A nanobody against an actinomycete PqqD family protein

The nanobody covers a surface of an actinomycete PqqD family protein where an exposed strand runs beside a group of helices. The strand offers backbone hydrogen bonds, and the helices present a mixture of nonpolar and polar side chains.

Target sequence: MSLLQLGNDAILDTTDGVGIILDTREGVYFQLNPTATLMVQTAMTCETEAEALRQLEQRIDASPEQLRAGLTKLIGQLTEHRLLARTDAAR

Starting nanobody: QVQLQESGGGLVQAGGSLRLSCTTSGFTFGDFPISWFRQAPGEEREFVGAIDWYEGSTDYADSVKGRFTISRDNAKNTFYLQMNSLKTEDTAVYYCAAKDGIYRVGSDEYDYWGQGTQVTVSS

Modelled complex:
């Protein structure tokens, strides 16, 4: 189970390294800047925040504190827009 | 966490010029779009123009096209609004606003707003 899972109605397209998420339920789409795209892709392949942050440190020139804040903000934005899968461990 | 601060406002005579600055600070996801808005007393906030992060493409409201220019200095984390041929109807508080991270395309919702800077154009 990955740290971040998109909902069934959300489709991520990263063809140009710039992410677009299509919300098929509402018929709208979202744009992500390049760093946010990388963070989403990384979090979708990692099981824990610690694993995701470790990988991001290798790819992004930012302090660990900045990476954690960015990841937290990103997840919050995805939640606010209802783009994440609902988890049974909803804490 | 991103903070925006406008500056450069003031009093100017009609036909004059003024350059506003919008300086960004704090953590960002890198380059992000910036828009300028303005609001006159008793009126709704009005879109003035925007500059995207990708190629620096700009878009302007019809009322300011040809007179206003938005530019960016990445080394200084600063955006500019150059206002030429100012008219009394340009009098307003000017705001810069930013979207960072993930944003809905076509939305006028912005994550961060500056405090505003007053521009007053006298006849």
């Amino acid at each position: 189970m990955s740290l971040l899972q998109l909902g069934n109605d959300a489709i991520l397209d990263t063809t140009d390294g710039v992410g677009i998420i299509l919300d098929t339920r509402e018929g709208v789409y979202f744009q992500l800047n390049p760093t946010a795209t990388l963070m989403v892709q990384t979090a979708m392949t990692c099981e824990t925040e610690a694993e995701a942050l470790r990988q991001l440190e290798q790819r992004i020139d930012a302090s660990p504190e900045q990476l954690r804040a960015g990841l937290t903000k990103l997840i919050g934005q995805l939640t606010e827009h209802r783009l994440l899968a609902r988890t049974d461990a909803a804490r | 966490q991103v903070q925006l601060q406008e500056s450069g406002g003031g009093l100017v005579q009609a036909g004059g010029s003024l350059r506003l600055s919008c300086t960004t600070s704090g953590f960002t996801f890198g380059d992000f779009p910036i828009s300028w808005f303005r609001q006159a007393p008793g009126e709704e906030r009005e879109f003035v123009g925007a500059i995207d992060w990708y190629e620096g493409s700009t878009d302007y409201a019809d009322s300011v096209k040809g007179r206003f220019t938005i530019s960016r200095d990445n080394a200084k984390n600063t955006f500019y609004l150059q206002m030429n041929s100012l008219k009394t109807e340009d009098t307003a508080v000017y705001y810069c606003a930013a979207k960072d991270g993930i944003y809905r395309v076509g939305s006028d919702e912005y994550d961060y707003w500056g405090q505003g800077t007053q521009v007053t154009v006298s006849s």

All structures and effects on binding are computed estimates, untested by experiment. Numbering is sequential along each chain and follows no antibody scheme, and residues are the binder's unless assigned to the target.

At the start, CDR3 pairs its backbone with target Y29, Q31 and N33 and sets I102 between the strand and a helix. CDR1 lies against the helices, and CDR2 reaches target P34. Each variant is made from, and compared with, the working design, the best one so far.

The double replacement I102Y and Y103W is expected to weaken binding. In the working design, I102 nestles among target F30, L32, L74, Q77 and L78, while Y103 lies along target Q31. The larger rings may crowd this region, but the variant cannot be placed reliably on the target, so its contacts are unknown.

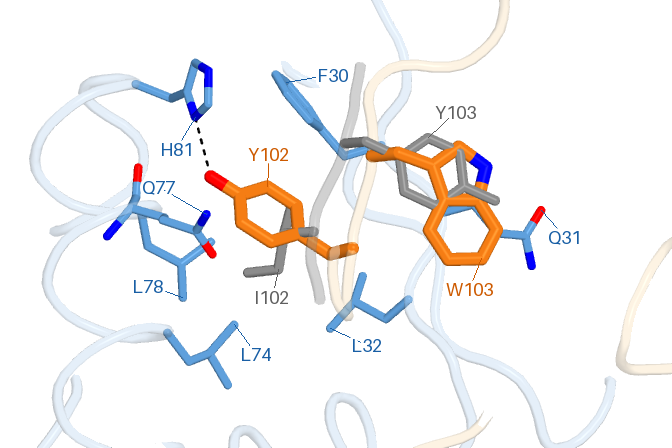
I102Y and Y103W near target F30, Q31 and L78, with old side chains gray, new ones orange and target residues blue. In every panel, a dashed line is a polar contact in that particular model; only those that persist from model to model count as bonds in the text.

As for Y103L with V105W, the binder ends up with much weaker predicted binding. Both original residues hydrogen-bond to the strand backbone, at target Q31 and Y29. The variant has no dependable modeled arrangement, so disturbed strand pairing is only a possible cause.

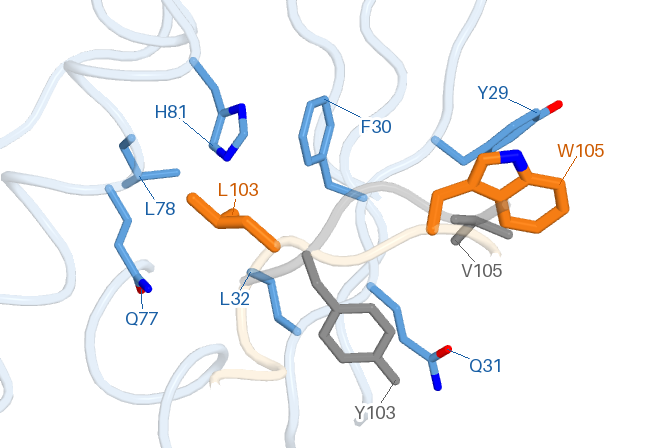
Y103L and V105W beside target Y29, F30 and Q31.

In predicted binding, the W53L and R104K variant is improved. L53 keeps the contacts with target N33 and P34 but gives up target V18, and K104 rests on target V28 and F30 as arginine did. Neighboring Y54 gains contacts with target Q31 and P34 and a hydrogen bond to the target L32 backbone, perhaps because the smaller leucine makes room. Both replacements enter the working design.

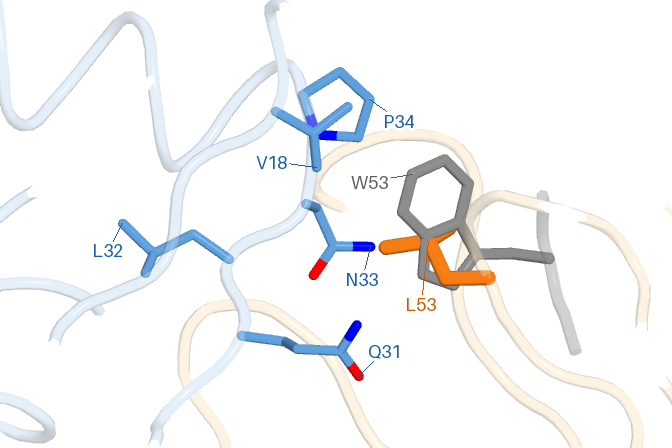
W53L near target V18, N33 and P34.

Together, D31L and P33D in CDR1 are expected to improve binding. D31 offered only a backbone hydrogen bond to target N33, whereas L31 lies against target A36, G70, K73 and L74, a largely nonpolar patch that plausibly suits leucine. D33 hydrogen-bonds to target N33, where proline had no lasting contact. The binder also shifts, bringing the G30 backbone to target N33 and T35 and Y54 to target I60. Both replacements are kept.

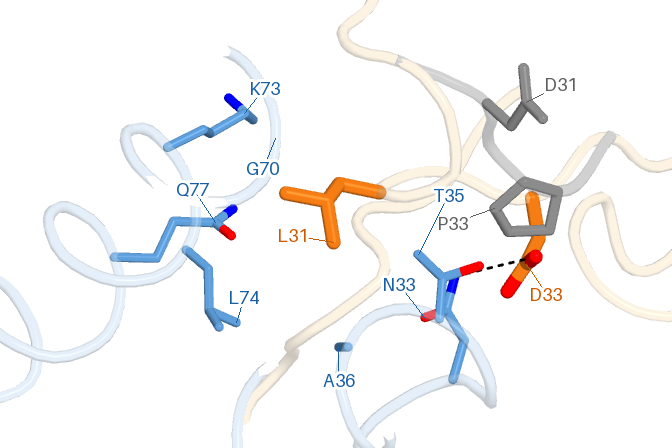
D31L and P33D near target N33, A36 and L74, with the old binder laid onto the new pose.

With L31T and F32S, the binder ends up binding far worse in the model. The shorter, polar threonine retains only target G70 of leucine's four partners, and G30 and D33 lose their hydrogen bonds to target N33. Position 32 only grazes the target in either form, so lost packing at 31 is the likelier cause.

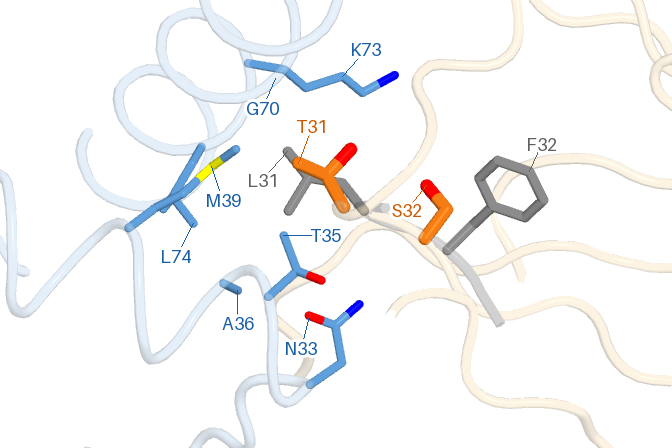
L31T and F32S near target N33, G70 and L74.

Binding-wise, the D33P and L53W variant, which restores two starting residues, is predicted to be severely impaired. Proline forfeits the hydrogen bond to target N33, and both L31 and I102 lose touch with target L74. Neither residue at 53 makes a lasting contact here, although an indirect effect of tryptophan's bulk cannot be excluded.

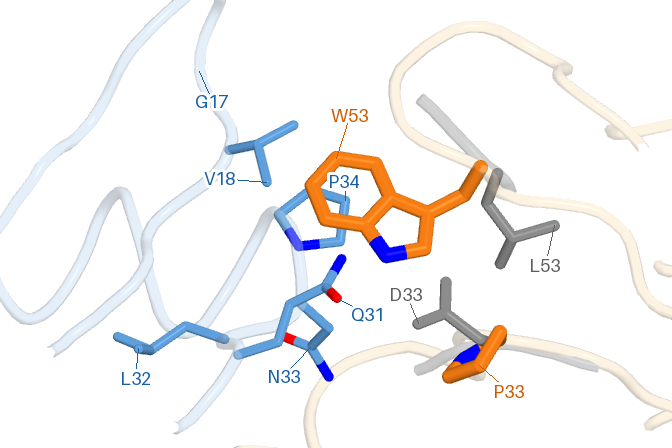
L53W and D33P near target V18, N33 and P34, with the old binder laid onto the new pose.

The pair T28M and L31N is expected to weaken binding greatly. T28 rests on target A69 and K73, while methionine merely brushes target Q66. N31 makes a backbone hydrogen bond to target N33 but none of leucine's packing, again suggesting that the helical patch disfavors small polar groups.

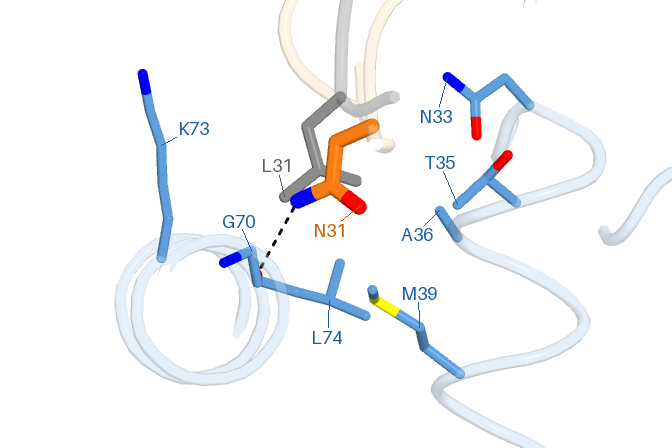
L31N facing target N33, A36, G70 and L74.

As for G101M with I102L, predicted binding ends up worse. Methionine reaches target A36, M39, G70 and L74, while L31 loses target A36 and K73, so the two side chains appear to compete for one patch. L102 keeps most of isoleucine's partners but misses target L74.

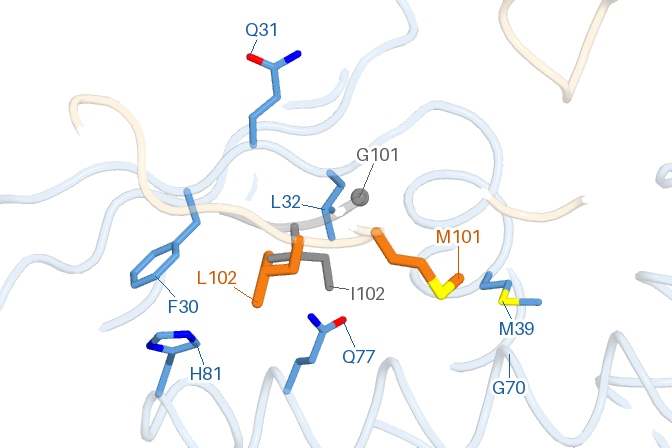
G101M and I102L near target F30, L32, M39 and G70.

Modeled binding of the G101H and Y103M variant is strongly impaired. Histidine settles on target A36, K73 and L74, and L31 again loses the first two. M103 preserves the backbone bond to target Q31 but drops tyrosine's packing and additional hydrogen bond there. Either change could contribute.

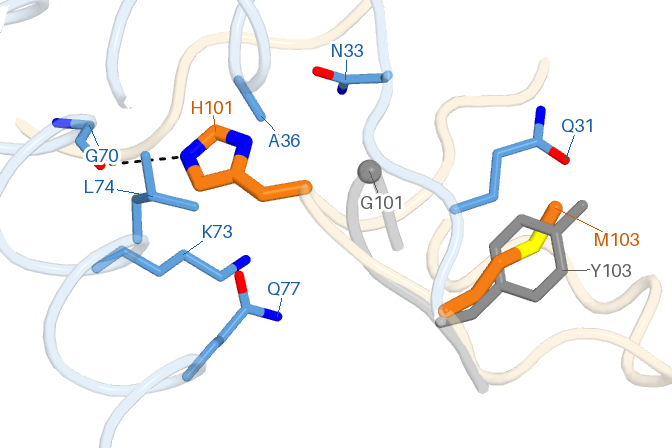
G101H and Y103M near target Q31, A36 and K73.

The combination of F32R and V105Y is expected to weaken binding. F32 scarcely meets the target, whereas arginine brings a positive charge close to target K73, a likely source of repulsion. Y105 keeps valine's backbone bond and packing with target Y29 and adds target Q31, so its contacts show no obvious penalty.

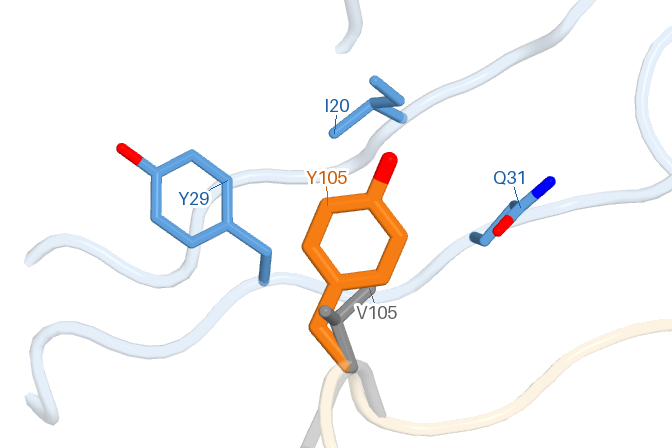
V105Y beside target I20, Y29 and Q31.

With T28E and I102L, the binder is predicted to bind about as well as before. Glutamate retains threonine's contacts, adds target G70 and forms a salt bridge with target K73, while L102 again misses target L74. The effects may be small or may cancel, and the working design stays as it is.

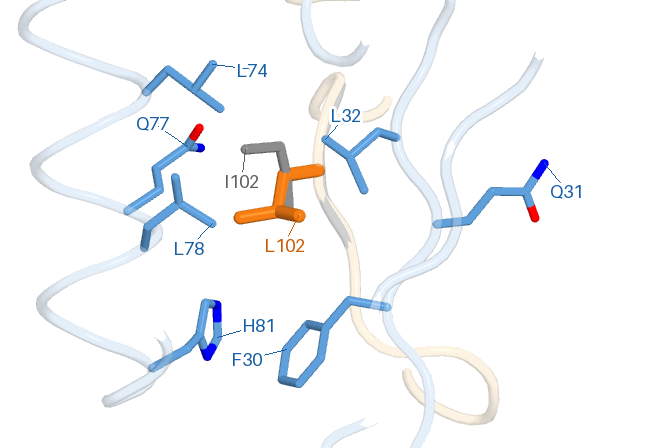
I102L among target F30, L32, L74 and L78.

In computed binding, the Y54W and I102W variant is impaired. Both tryptophans keep the earlier contacts, with W54 adding target R59 and W102 adding target I21 and L83. The contacts do not explain the decline, and touching more of the target need not mean fitting it better.

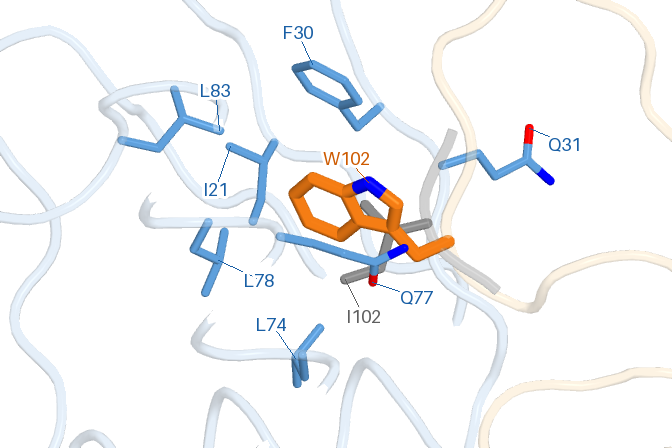
I102W among target I21, F30, L78 and L83.

The replacements D33N and D100G are expected to weaken binding. Although similar to aspartate in shape, the new asparagine loses the hydrogen bond to target N33, and glycine removes a marginal contact with target Q77. The binder shifts and L31 leaves target A36 and G70, which could reflect the lost bond or a more flexible CDR3.

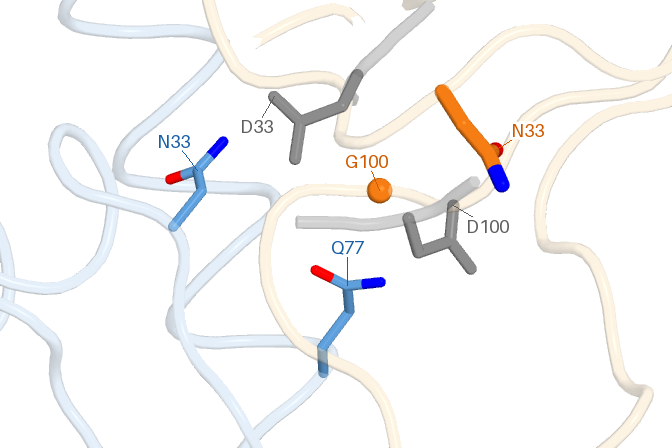
D33N and D100G near target N33 and Q77.

As for D100I with Y103R, the binder ends up with weaker predicted binding. Position 100 stays at the fringe of target Q77. Arginine holds the backbone bond to target Q31 but, like methionine, loses tyrosine's other contacts with it, suggesting that a flat ring fits better here. G30 also loses its bonds to target N33 and T35.

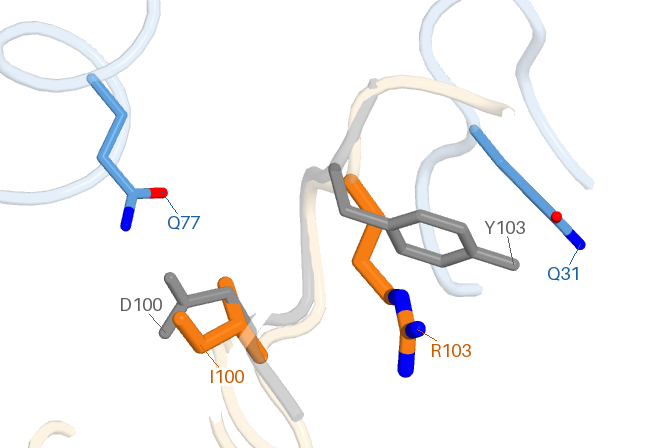
Y103R and D100I near target Q31 and Q77.

Binding-wise, the L31I and E55D variant is predicted to be impaired. Isoleucine keeps target A36, K73 and L74 but misses target G70, possibly because it branches closer to the backbone. The shorter acid at 55 loses only a faint contact with target P34.

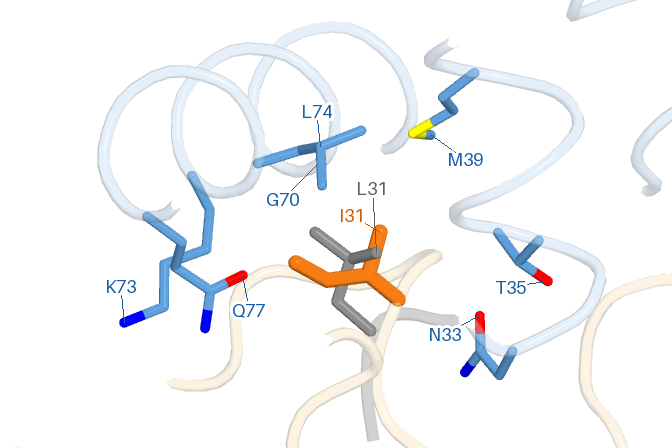
L31I facing target G70, K73 and L74.

The pair I102L and K104R is expected to leave binding essentially as it is. Leucine once more lacks the contact with target L74, and arginine covers target V28 and F30 as lysine does. Neither is adopted. This apparent tolerance at 104 hints that the earlier gain from W53L and R104K owed more to position 53.

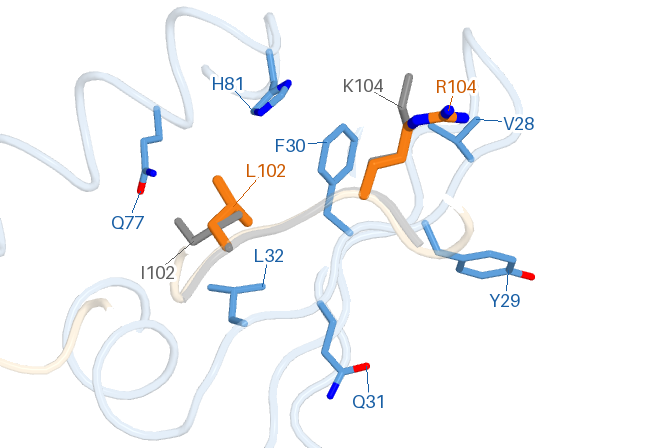
I102L and K104R near target V28, F30 and L32.

With G101P and E109P, the binder ends up binding better in the model. P101 keeps the backbone hydrogen bond to target N33 and adds packing on target Q77 without displacing L31. Position 109 has no lasting contact before or after. G30 and D33 lose hydrogen bonds to the target, while the L31 backbone gains one to target N33, F27 meets target A69 and L53 meets target I60. The prolines may stiffen CDR3 in a suitable shape, though their contributions cannot be separated. Both are carried forward.

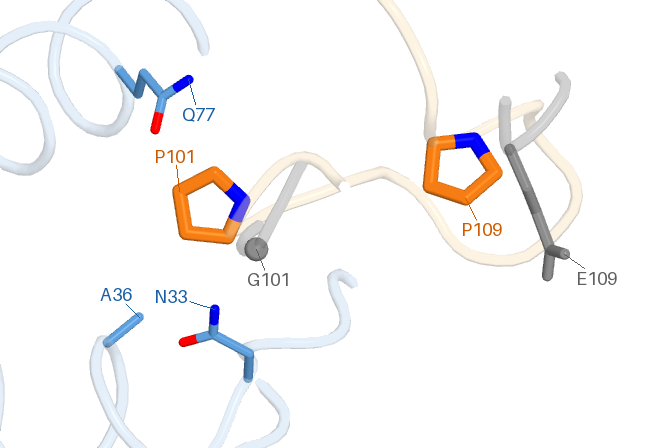
G101P and E109P, shown with target N33, A36 and Q77.

Predicted binding of the L31I and Y103F variant is impaired. Isoleucine touches target T35 and G70 but abandons target A36, K73 and L74, and framework R72 loses a salt bridge with target D61. Phenylalanine reproduces tyrosine's contacts with target Q31, which points to position 31 as the more probable cause.

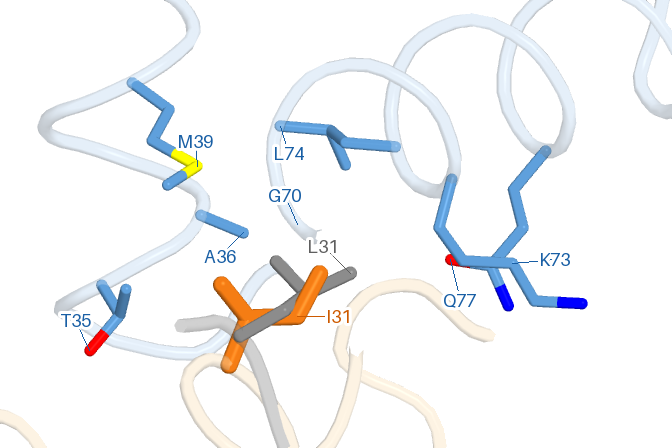
L31I near target T35, A36, G70 and L74.

The best design overall carries D31L, P33D, W53L, G101P, R104K and E109P, and is predicted to bind far better than the starting nanobody. Its confidently modeled interface extends to the framework, where R72 and N74 engage target D61 and N77 hydrogen-bonds to target Q66.

Final sequence: QVQLQESGGGLVQAGGSLRLSCTTSGFTFGLFDISWFRQAPGEEREFVGAIDLYEGSTDYADSVKGRFTISRDNAKNTFYLQMNSLKTEDTAVYYCAAKDPIYKVGSDPYDYWGQGTQVTVSS

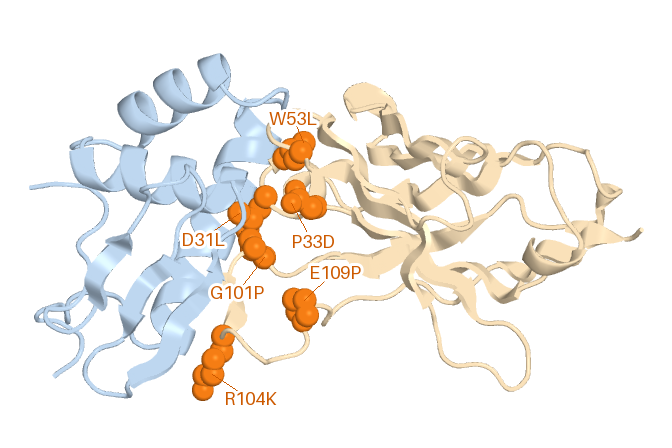
The final complex, with the target pale blue, the binder pale orange and side chains that differ from the start as orange spheres.

The predictions favor a binder whose CDR3 backbone pairs with target Y29, Q31 and N33, supported by two aliphatic side chains. One is leucine at 31, against target A36, G70, K73 and L74. The other is isoleucine at 102, against target F30 and L32, where leucine also appears acceptable. Around these they favor tyrosine at 103, lysine or arginine at 104 and valine at 105. Leucine at 53, aspartate at 33 and prolines at 101 and 109 belong to favored pairs, although none is tested alone and the D33 hydrogen bond is absent from the final model.

The predictions disfavor variants with polar or beta-branched residues at 31, large rings at 102 or 105, long side chains at 101 that intrude on L31, or a positive charge at 32 near target K73. On this surface, moderate side chains that preserve backbone pairing and leave room for one another are expected to do better than added bulk.